Researcher: The target is lactoylglutathione lyase from Bacillales.

Target sequence: MVNVHIGLNVKNISESQTFYKRFLGVKPVKVKDDYVKFLTQEPNLNLTLTQRNKVAGNQINHLGIQVETKEDVLKHKERLEREGFFAREELNTTCCYAVQDKFWVTDPDGNEWEYFYTKQDSE

Starting minibinder: SEKEVLLIVTDKAPYSDEVKKQVEERVKKARLYGVEAEIKDSTDTKYIIKIIGPAAFVLIFMILLLAKMLNLVENPKDLEPEVINLN

The two are predicted to dock like this:
């Protein structure tokens, strides 16, 4: 199962909330003055909207695909390399007692995509 | 499993040249995003785009396209997306 994480910077949280509510067909699960979260299933999506005073080329603040196994990380890496992407690996990345296997690719718009597996069971 | 959708995006005002350029470029490069995509029909105020691929990537492609359009259109509140599932 793939979990998609997308964070967007938006100019007007109210307008964007209305747009994505209609587009996704679901109500937001969290609404704050400058932040909205949507969760969907099939596919599993975590979409967040954060209001910023200025959005000019920085409309995407996070793109992540969390996979269930490190084998899935490798599977996607190999698929993307066959499609001509250059994958940048970060193996055994340790922060706050977590180890992640991940890679990054850059899309044609310059957006960075993180494909990652988190072996999170530390305290 | 493969998902097949039509994304219909309509505005009340004609799309600018920059919006048209961004839509057309992203559709042409859809395979780099893990999907196949094709503009099936267009007017000055509407695009109908067929998108085929894994469900997660179809959704990602649509959101990235729509986020770009929302940043570029004159009145984001007038931009109306509709998704029709074909399978």
């Amino acid at each position: 199962m793939v979990n998609v994480h997308i964070g967007l910077n938006v100019k007007n949280i109210s307008e964007s909330q209305t747009f994505y509510k209609r587009f996704l067909g679901v109500k937001p699960v969290k609404v704050k003055d400058d932040y909205v979260k949507f969760l969907t299933q099939e596919p599993n999506l975590n979409l967040t909207l954060t209001q910023r005073n200025k959005v000019a080329g920085n409309q995407i603040n996070h793109l992540g695909i969390q996979v269930e196994t490190k084998e899935d990380v490798l599977k996607h890496k190999e698929r993307l390399e066959r499609e001509g992407f250059f994958a940048r690996e970060e193996l055994n990345t340790t922060c706050c007692y977590a180890v992640q296997d991940k890679f990054w690719v850059t899309d044609p718009d310059g957006n960075e995509w993180e494909y990652f597996y988190t072996k999170q069971d530390s305290e | 499993s493969e998902k097949e959708v039509l994304l219909i995006v309509t505005d009340k005002a004609p799309y600018s040249d920059e919006v048209k350029k961004q839509v057309e470029e992203r559709v042409k490069k859809a395979r780099l995003y893990g999907v196949e995509a094709e503009i099936k029909d267009s007017t000055d105020t509407k695009y109908i785009i067929k998108i085929i691929g894994p469900a997660a990537f179809v959704l990602i492609f649509m959101i990235l396209l729509l986020a770009k359009m929302l940043n570029l259109v004159e009145n984001p509140k007038d931009l109306e997306p509709e998704v029709i599932n074909l399978n």

Modeller: The structures and binding effects here all come from computation, and none has been measured.

Researcher: The first step pairs p.Tyr33Ile with p.Lys68Ser. Binder Tyr33, in helix 1, rests on target Asp107, Pro108 and Trp113, while Lys68, in helix 2, grazes target Gln59. Is the binder predicted to become less effective?

Modeller: Yes, less effective, so the starting design remains the parent. The variant has no reliable pose, and this step cannot separate the effects of its two substitutions.

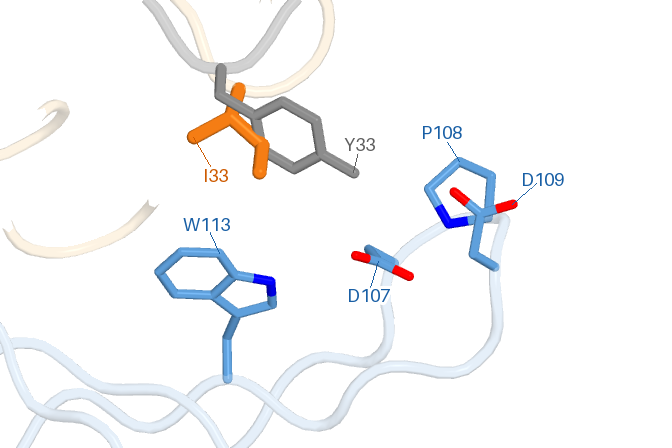
Binder p.Tyr33Ile beside target Asp107, Pro108 and Trp113, with the old side chain gray, the new one orange and target residues blue. The close-ups each come from a single predicted structure, whose polar contacts are dashed; only those that persist from model to model count as bonds in the text.

Researcher: Does p.Tyr33Gln alone, facing the same patch, outperform the parent in predicted binding?

Modeller: No, it underperforms, and its placement is uncertain. Polar glutamine probably covers the target's proline and tryptophan less well than a more hydrophobic side chain.

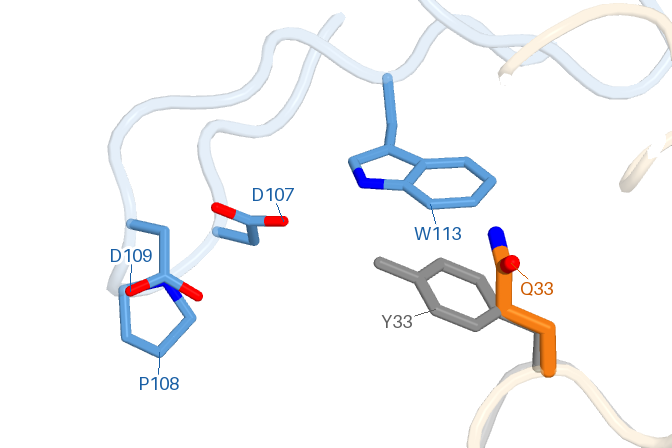
Binder p.Tyr33Gln with target Asp107, Pro108 and Trp113.

Researcher: Binder Leu32, next door, lies against target Phe85 and Pro108. Does p.Leu32Asp improve or worsen modelled binding?

Modeller: It worsens it, leaving no dependable pose. Burying a carboxylate against nonpolar rings would mean shedding water with little in return.

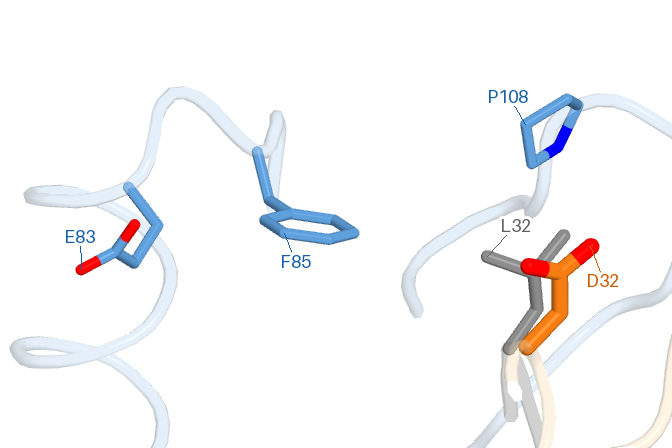
Binder p.Leu32Asp with target Glu83, Phe85 and Pro108.

Researcher: In helix 2, binder Ile63 meets target Ile6, Phe23 and Leu45. What affinity change is expected for p.Ile63Leu?

Modeller: A decrease, with no trustworthy pose. Leucine is the same size but branches farther from the backbone, so this site may be selective about shape.

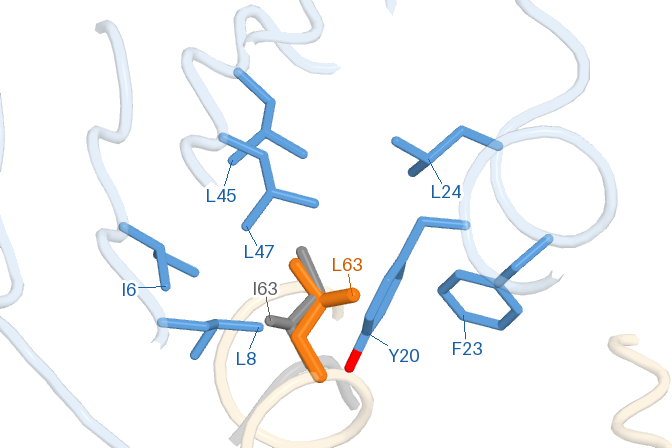
Binder p.Ile63Leu among target Ile6, Phe23, Leu45 and their neighbors.

Researcher: Binder Leu66, a turn along, leans on target Phe19 and Phe23. Does p.Leu66Tyr make it a less effective binder in the prediction?

Modeller: Yes, and the complex becomes uncertain. Aromatic neighbors do not guarantee room for another ring, and tyrosine may be too long or too polar here.

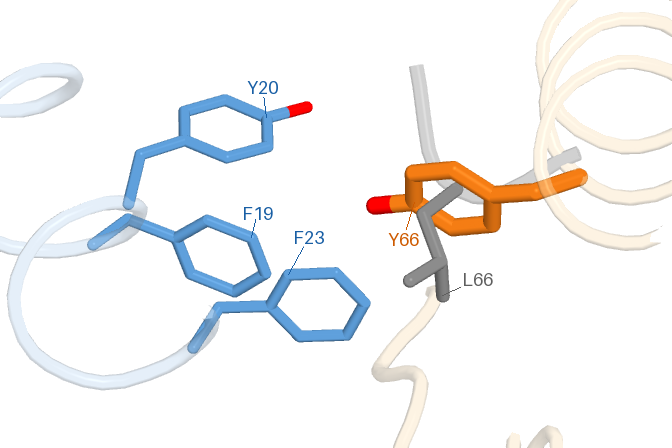
Binder p.Leu66Tyr with target Phe19, Tyr20 and Phe23.

Researcher: Binder Ala55, early in helix 2, just brushes target Pro43. Is p.Ala55Ile predicted to beat the parent?

Modeller: No, it falls behind and cannot be placed reliably. A bulky, beta-branched side chain may crowd this edge or suit the helix poorly.

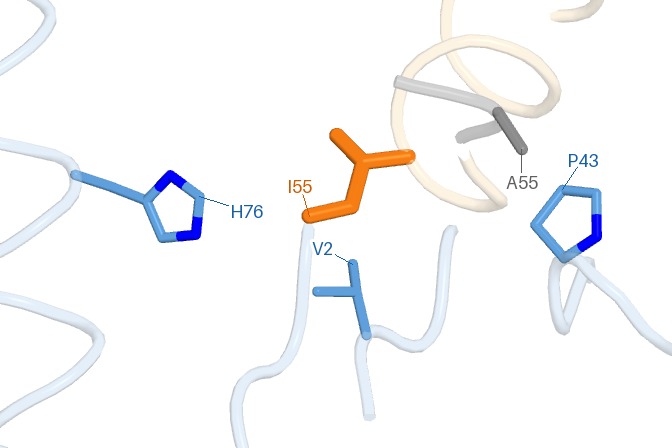
Binder p.Ala55Ile, laid onto the earlier design's pose, with target Val2, Pro43 and His76.

Researcher: Back in helix 1, binder Lys29 lies on target Pro108. Is p.Lys29Phe expected to help or hurt binding?

Modeller: It helps, and the variant becomes the parent. Phe29 makes no consistent target contact here, although binder Asn71 now reaches target Gln59. The contacts leave the gain largely unexplained.

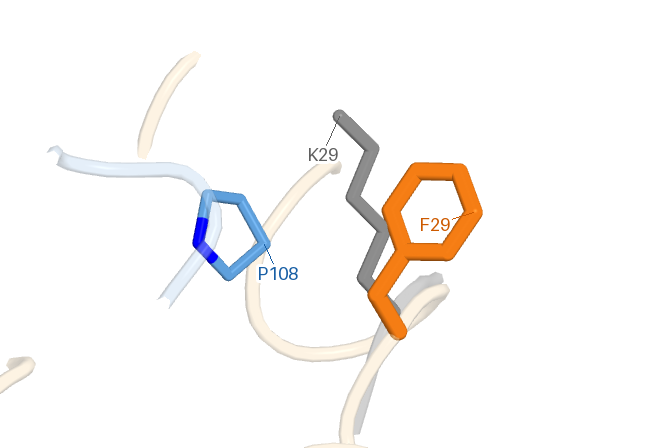
Binder p.Lys29Phe with target Pro108.

Researcher: In this parent, binder Leu32 touches target Phe85. How is affinity expected to change with p.Leu32Phe?

Modeller: It rises, so Phe32 is carried forward with Phe29. The ring contacts target Leu80, Phe85, Val105, Thr106, Asp107, Pro108 and Trp113, and the residue makes a backbone hydrogen bond with target Arg79. Binder Leu64 gains target Leu63, while binder Leu59 and Asn71 lose target Phe23 and Gln59, respectively. Phenylalanine seems to fill a largely hydrophobic pocket that leucine only partly occupies.

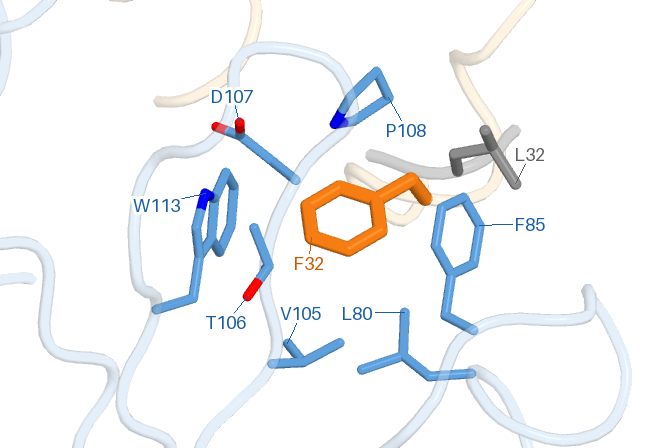
Binder p.Leu32Phe among target Leu80, Phe85, Val105, Pro108 and Trp113.

Researcher: The binder's Ile60, in helix 2, sits against target Val4, Ile6, Ile65 and Trp113. Does p.Ile60Phe weaken predicted binding?

Modeller: Yes, greatly. The ring keeps those partners and adds target Leu63, which binder Leu64 loses, while binder Ile63 picks up target Tyr20 and Phe23. The extra bulk may shift the helix into a poorer fit despite the added contacts.

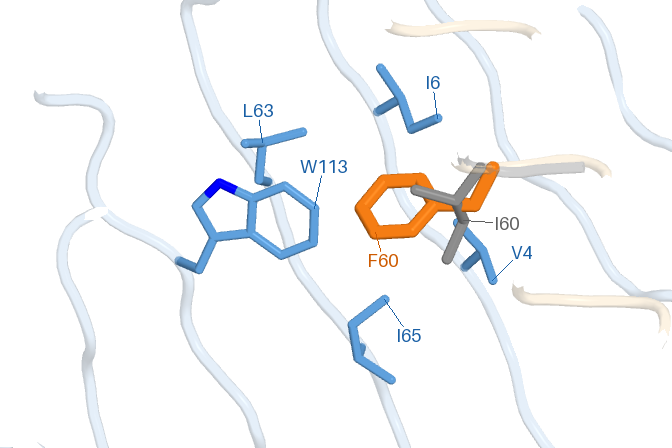
Binder p.Ile60Phe with target Val4, Ile6, Leu63, Ile65 and Trp113.

Researcher: Binder Ala56, a turn earlier, touches target Val2 and Pro43. Is p.Ala56Tyr modelled to bind better than the parent?

Modeller: No, worse. Tyrosine keeps both and also reaches target Val4, so the contacts offer no clear cause. This end of the helix may need small side chains to sit close.

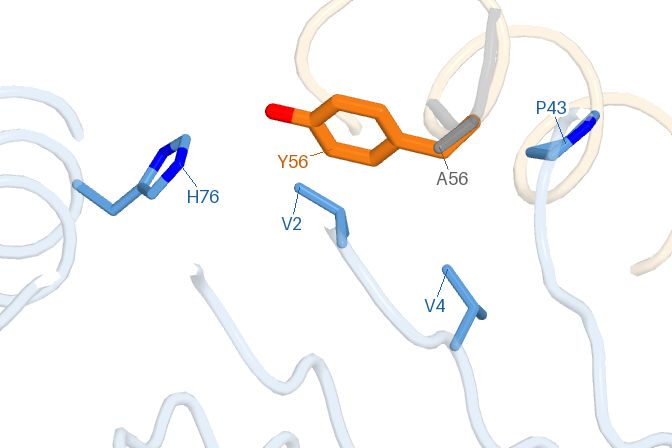
Binder p.Ala56Tyr with target Val2, Val4, Pro43 and His76.

Researcher: Binder Phe57 nestles against target Ile65, His76 and Tyr115. Does p.Phe57Trp strengthen or weaken predicted binding?

Modeller: It weakens it sharply. Tryptophan has the same partners, but binder Ile60 loses target Ile65, and binder Leu59 and Ile63 gain target Phe23. The larger indole probably nudges the helix out of position.

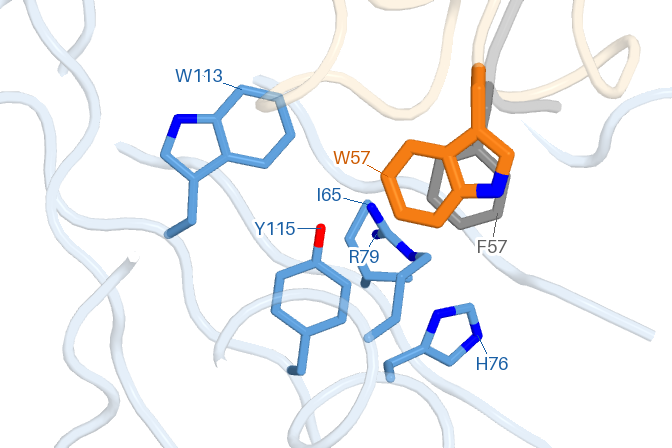
Binder p.Phe57Trp with target Ile65, His76 and Tyr115.

Researcher: Next come p.Leu64Phe and p.Lys77Asn together. Binder Leu64, in helix 2, contacts the target's Ile60, Leu63 and Trp113, and binder Lys77, in a loop, lies against target Glu15. What is the expected effect on affinity?

Modeller: A large decrease. Both keep their partners, and Phe64 adds target Ile6. Binder Ala67 switches its backbone hydrogen bond from target Gln59 to Tyr20, and binder Phe32 loses target Thr106. Crowding at 64 or losing the positive charge near Glu15 could be responsible, but neither is isolated.

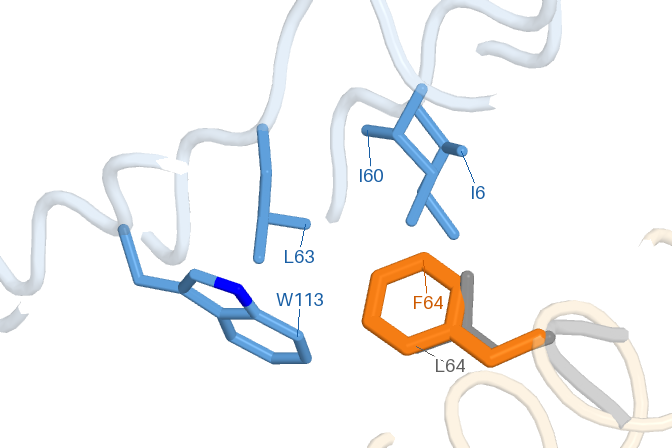
Binder p.Leu64Phe with the target's Ile6, Ile60, Leu63 and Trp113.

Researcher: Binder Ile63 now rests on target Ile6 and Leu45. Is p.Ile63Trp predicted to be less effective?

Modeller: Yes, far less, with no credible pose. Together with the leucine result, this suggests a snug site that tolerates neither altered branching nor extra volume.

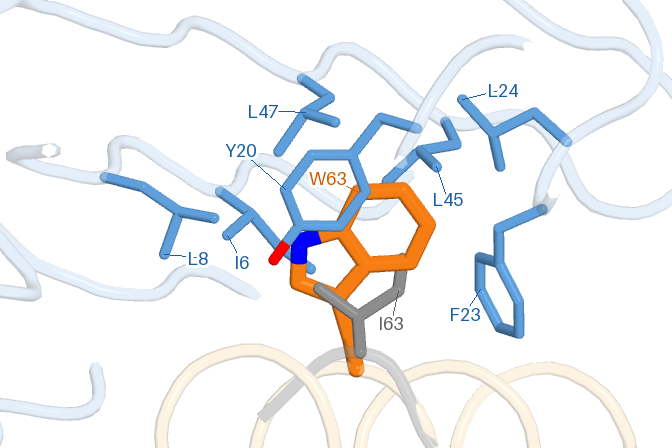
Binder p.Ile63Trp among target Ile6, Phe23, Leu45 and their neighbors.

Researcher: Take p.Ala55Ser with p.Ile60Ala. Binder Ala55 skims target Pro43, and binder Ile60 contacts target Val4, Ile6, Ile65 and Trp113. Does the pair outperform the parent in the prediction?

Modeller: Yes, and this becomes the parent. Ser55 settles against Pro43, while Ala60 only grazes Val4 and Ile6. Binder Leu59, Ile63 and Leu64 gain target Leu24, Phe23 and Ile6, respectively. Binder Phe32 loses its hydrogen bond to target Arg79, Phe57 loses target Tyr115, and Leu64 loses target Ile60. Less bulk at 60 may let the helix seat better, which fits the phenylalanine result, but the credit belongs to the pair.

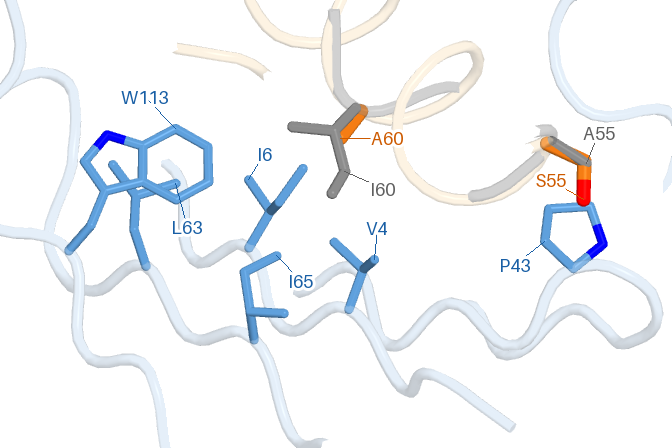
Binder p.Ile60Ala and p.Ala55Ser with target Val4, Ile6, Pro43, Ile65 and Trp113.

Researcher: Now p.Phe32Lys joins p.Met62Leu. Binder Phe32 fills the pocket around target Leu80, Phe85 and Trp113, and Met62, in helix 2, touches target Phe23. Does modelled binding improve or worsen?

Modeller: It worsens greatly, and no pose is convincing. Charge in that pocket is the likelier cause, given the aspartate result, though Leu62 may contribute.

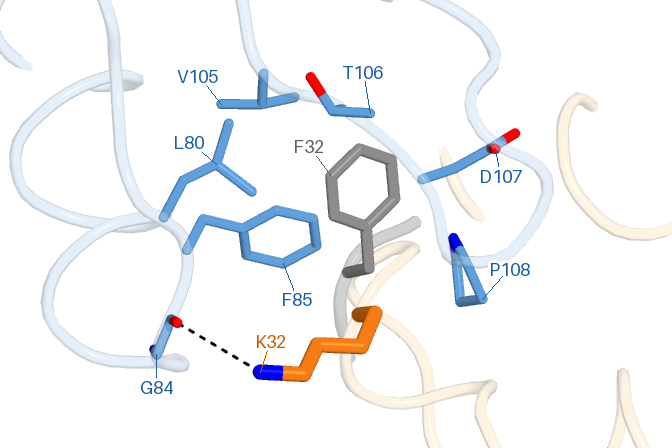
Binder p.Phe32Lys with target Leu80, Phe85, Val105 and Pro108.

Researcher: Binder Tyr33 currently contacts target Asp107 and Trp113. What affinity change is expected from p.Tyr33Ile on its own?

Modeller: None to speak of, so the parent stays. Isoleucine keeps only Trp113. Binder Phe32 regains its hydrogen bond to target Arg79, and binder Ile63 loses target Phe23. A hydrophobic contact with Trp113 seems sufficient here. The first step's loss could reflect Ser68, or a greater reliance on tyrosine in the starting design.

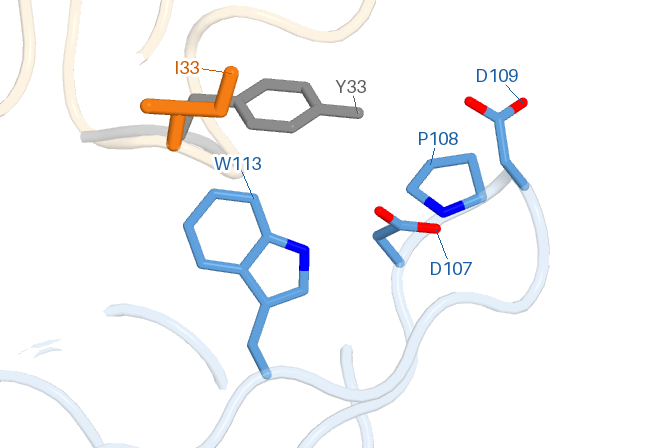
Binder p.Tyr33Ile with target Asp107, Pro108 and Trp113.

Researcher: Binder Lys68 lightly touches target Gln59 and Asp109. Does p.Lys68Thr reduce predicted binding?

Modeller: Yes, so the parent is kept. Threonine hydrogen-bonds to Gln59 and binder Leu64 regains target Ile60, but binder Ala67 loses its backbone hydrogen bond to Gln59 and binder Ile63 loses target Phe23. The new bond may merely replace an old one while giving up a positive charge near Asp109. Serine would lose that charge too.

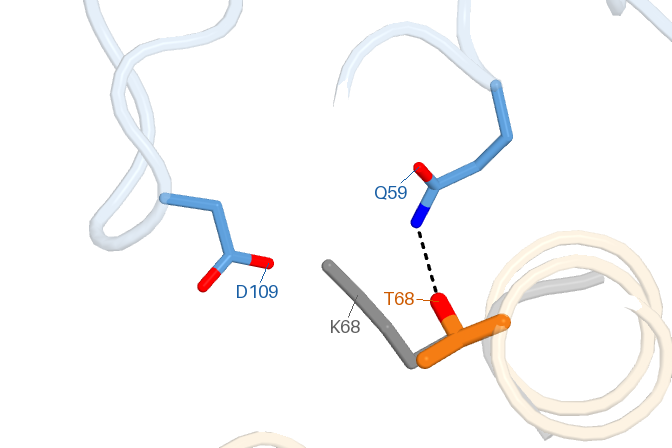
Binder p.Lys68Thr with target Gln59 and Asp109.

Researcher: Which design comes out best overall?

Modeller: The one carrying p.Lys29Phe, p.Leu32Phe, p.Ala55Ser and p.Ile60Ala. It is predicted to bind far better than the start, with a confidently modelled interface in which binder Phe29 does rest on target Pro108.

Its sequence is: SEKEVLLIVTDKAPYSDEVKKQVEERVKFARFYGVEAEIKDSTDTKYIIKIIGPSAFVLAFMILLLAKMLNLVENPKDLEPEVINLN

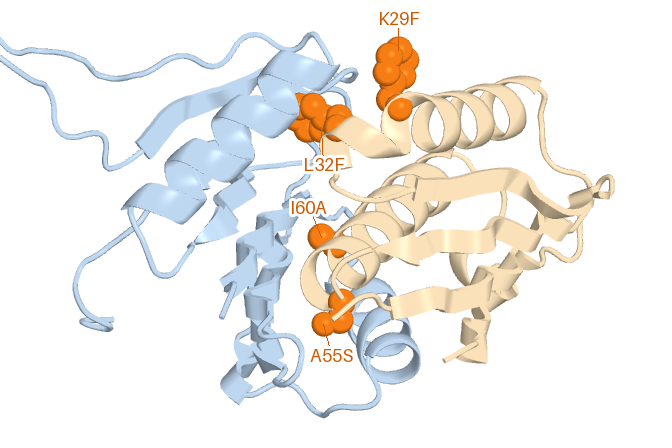
The whole final complex, with the target pale blue, the binder pale orange and side chains that differ from the start as orange spheres.

Researcher: What does this target want from a binder?

Modeller: The predictions favor a hydrophobic interface with closely matched side-chain sizes. On binder helix 1, they favor phenylalanine at 29, phenylalanine at 32 in the pocket around target Leu80, Phe85 and Trp113, and tyrosine or isoleucine at 33 against Trp113.

On helix 2, they favor small residues at 55, 56 and 60, phenylalanine at 57 against target Ile65 and His76, and isoleucine at 63 against target Ile6, Phe23 and Leu45. Binder leucines at 59, 64, 66 and 70 extend the nonpolar face, and binder Met62, Pro81 and Val83 help cover target Phe23. Lysine is preferred at binder position 68.

Modelled salt bridges join binder Arg26, Arg31, Lys77 and Glu80 to target Asp109, Glu83, Glu15 and Arg22, respectively, though no step tests one alone.

The predictions argue against charge at binder position 32, glutamine at 33, altered branching at 63 and larger side chains along the contact face of helix 2, even when they touch more of the target.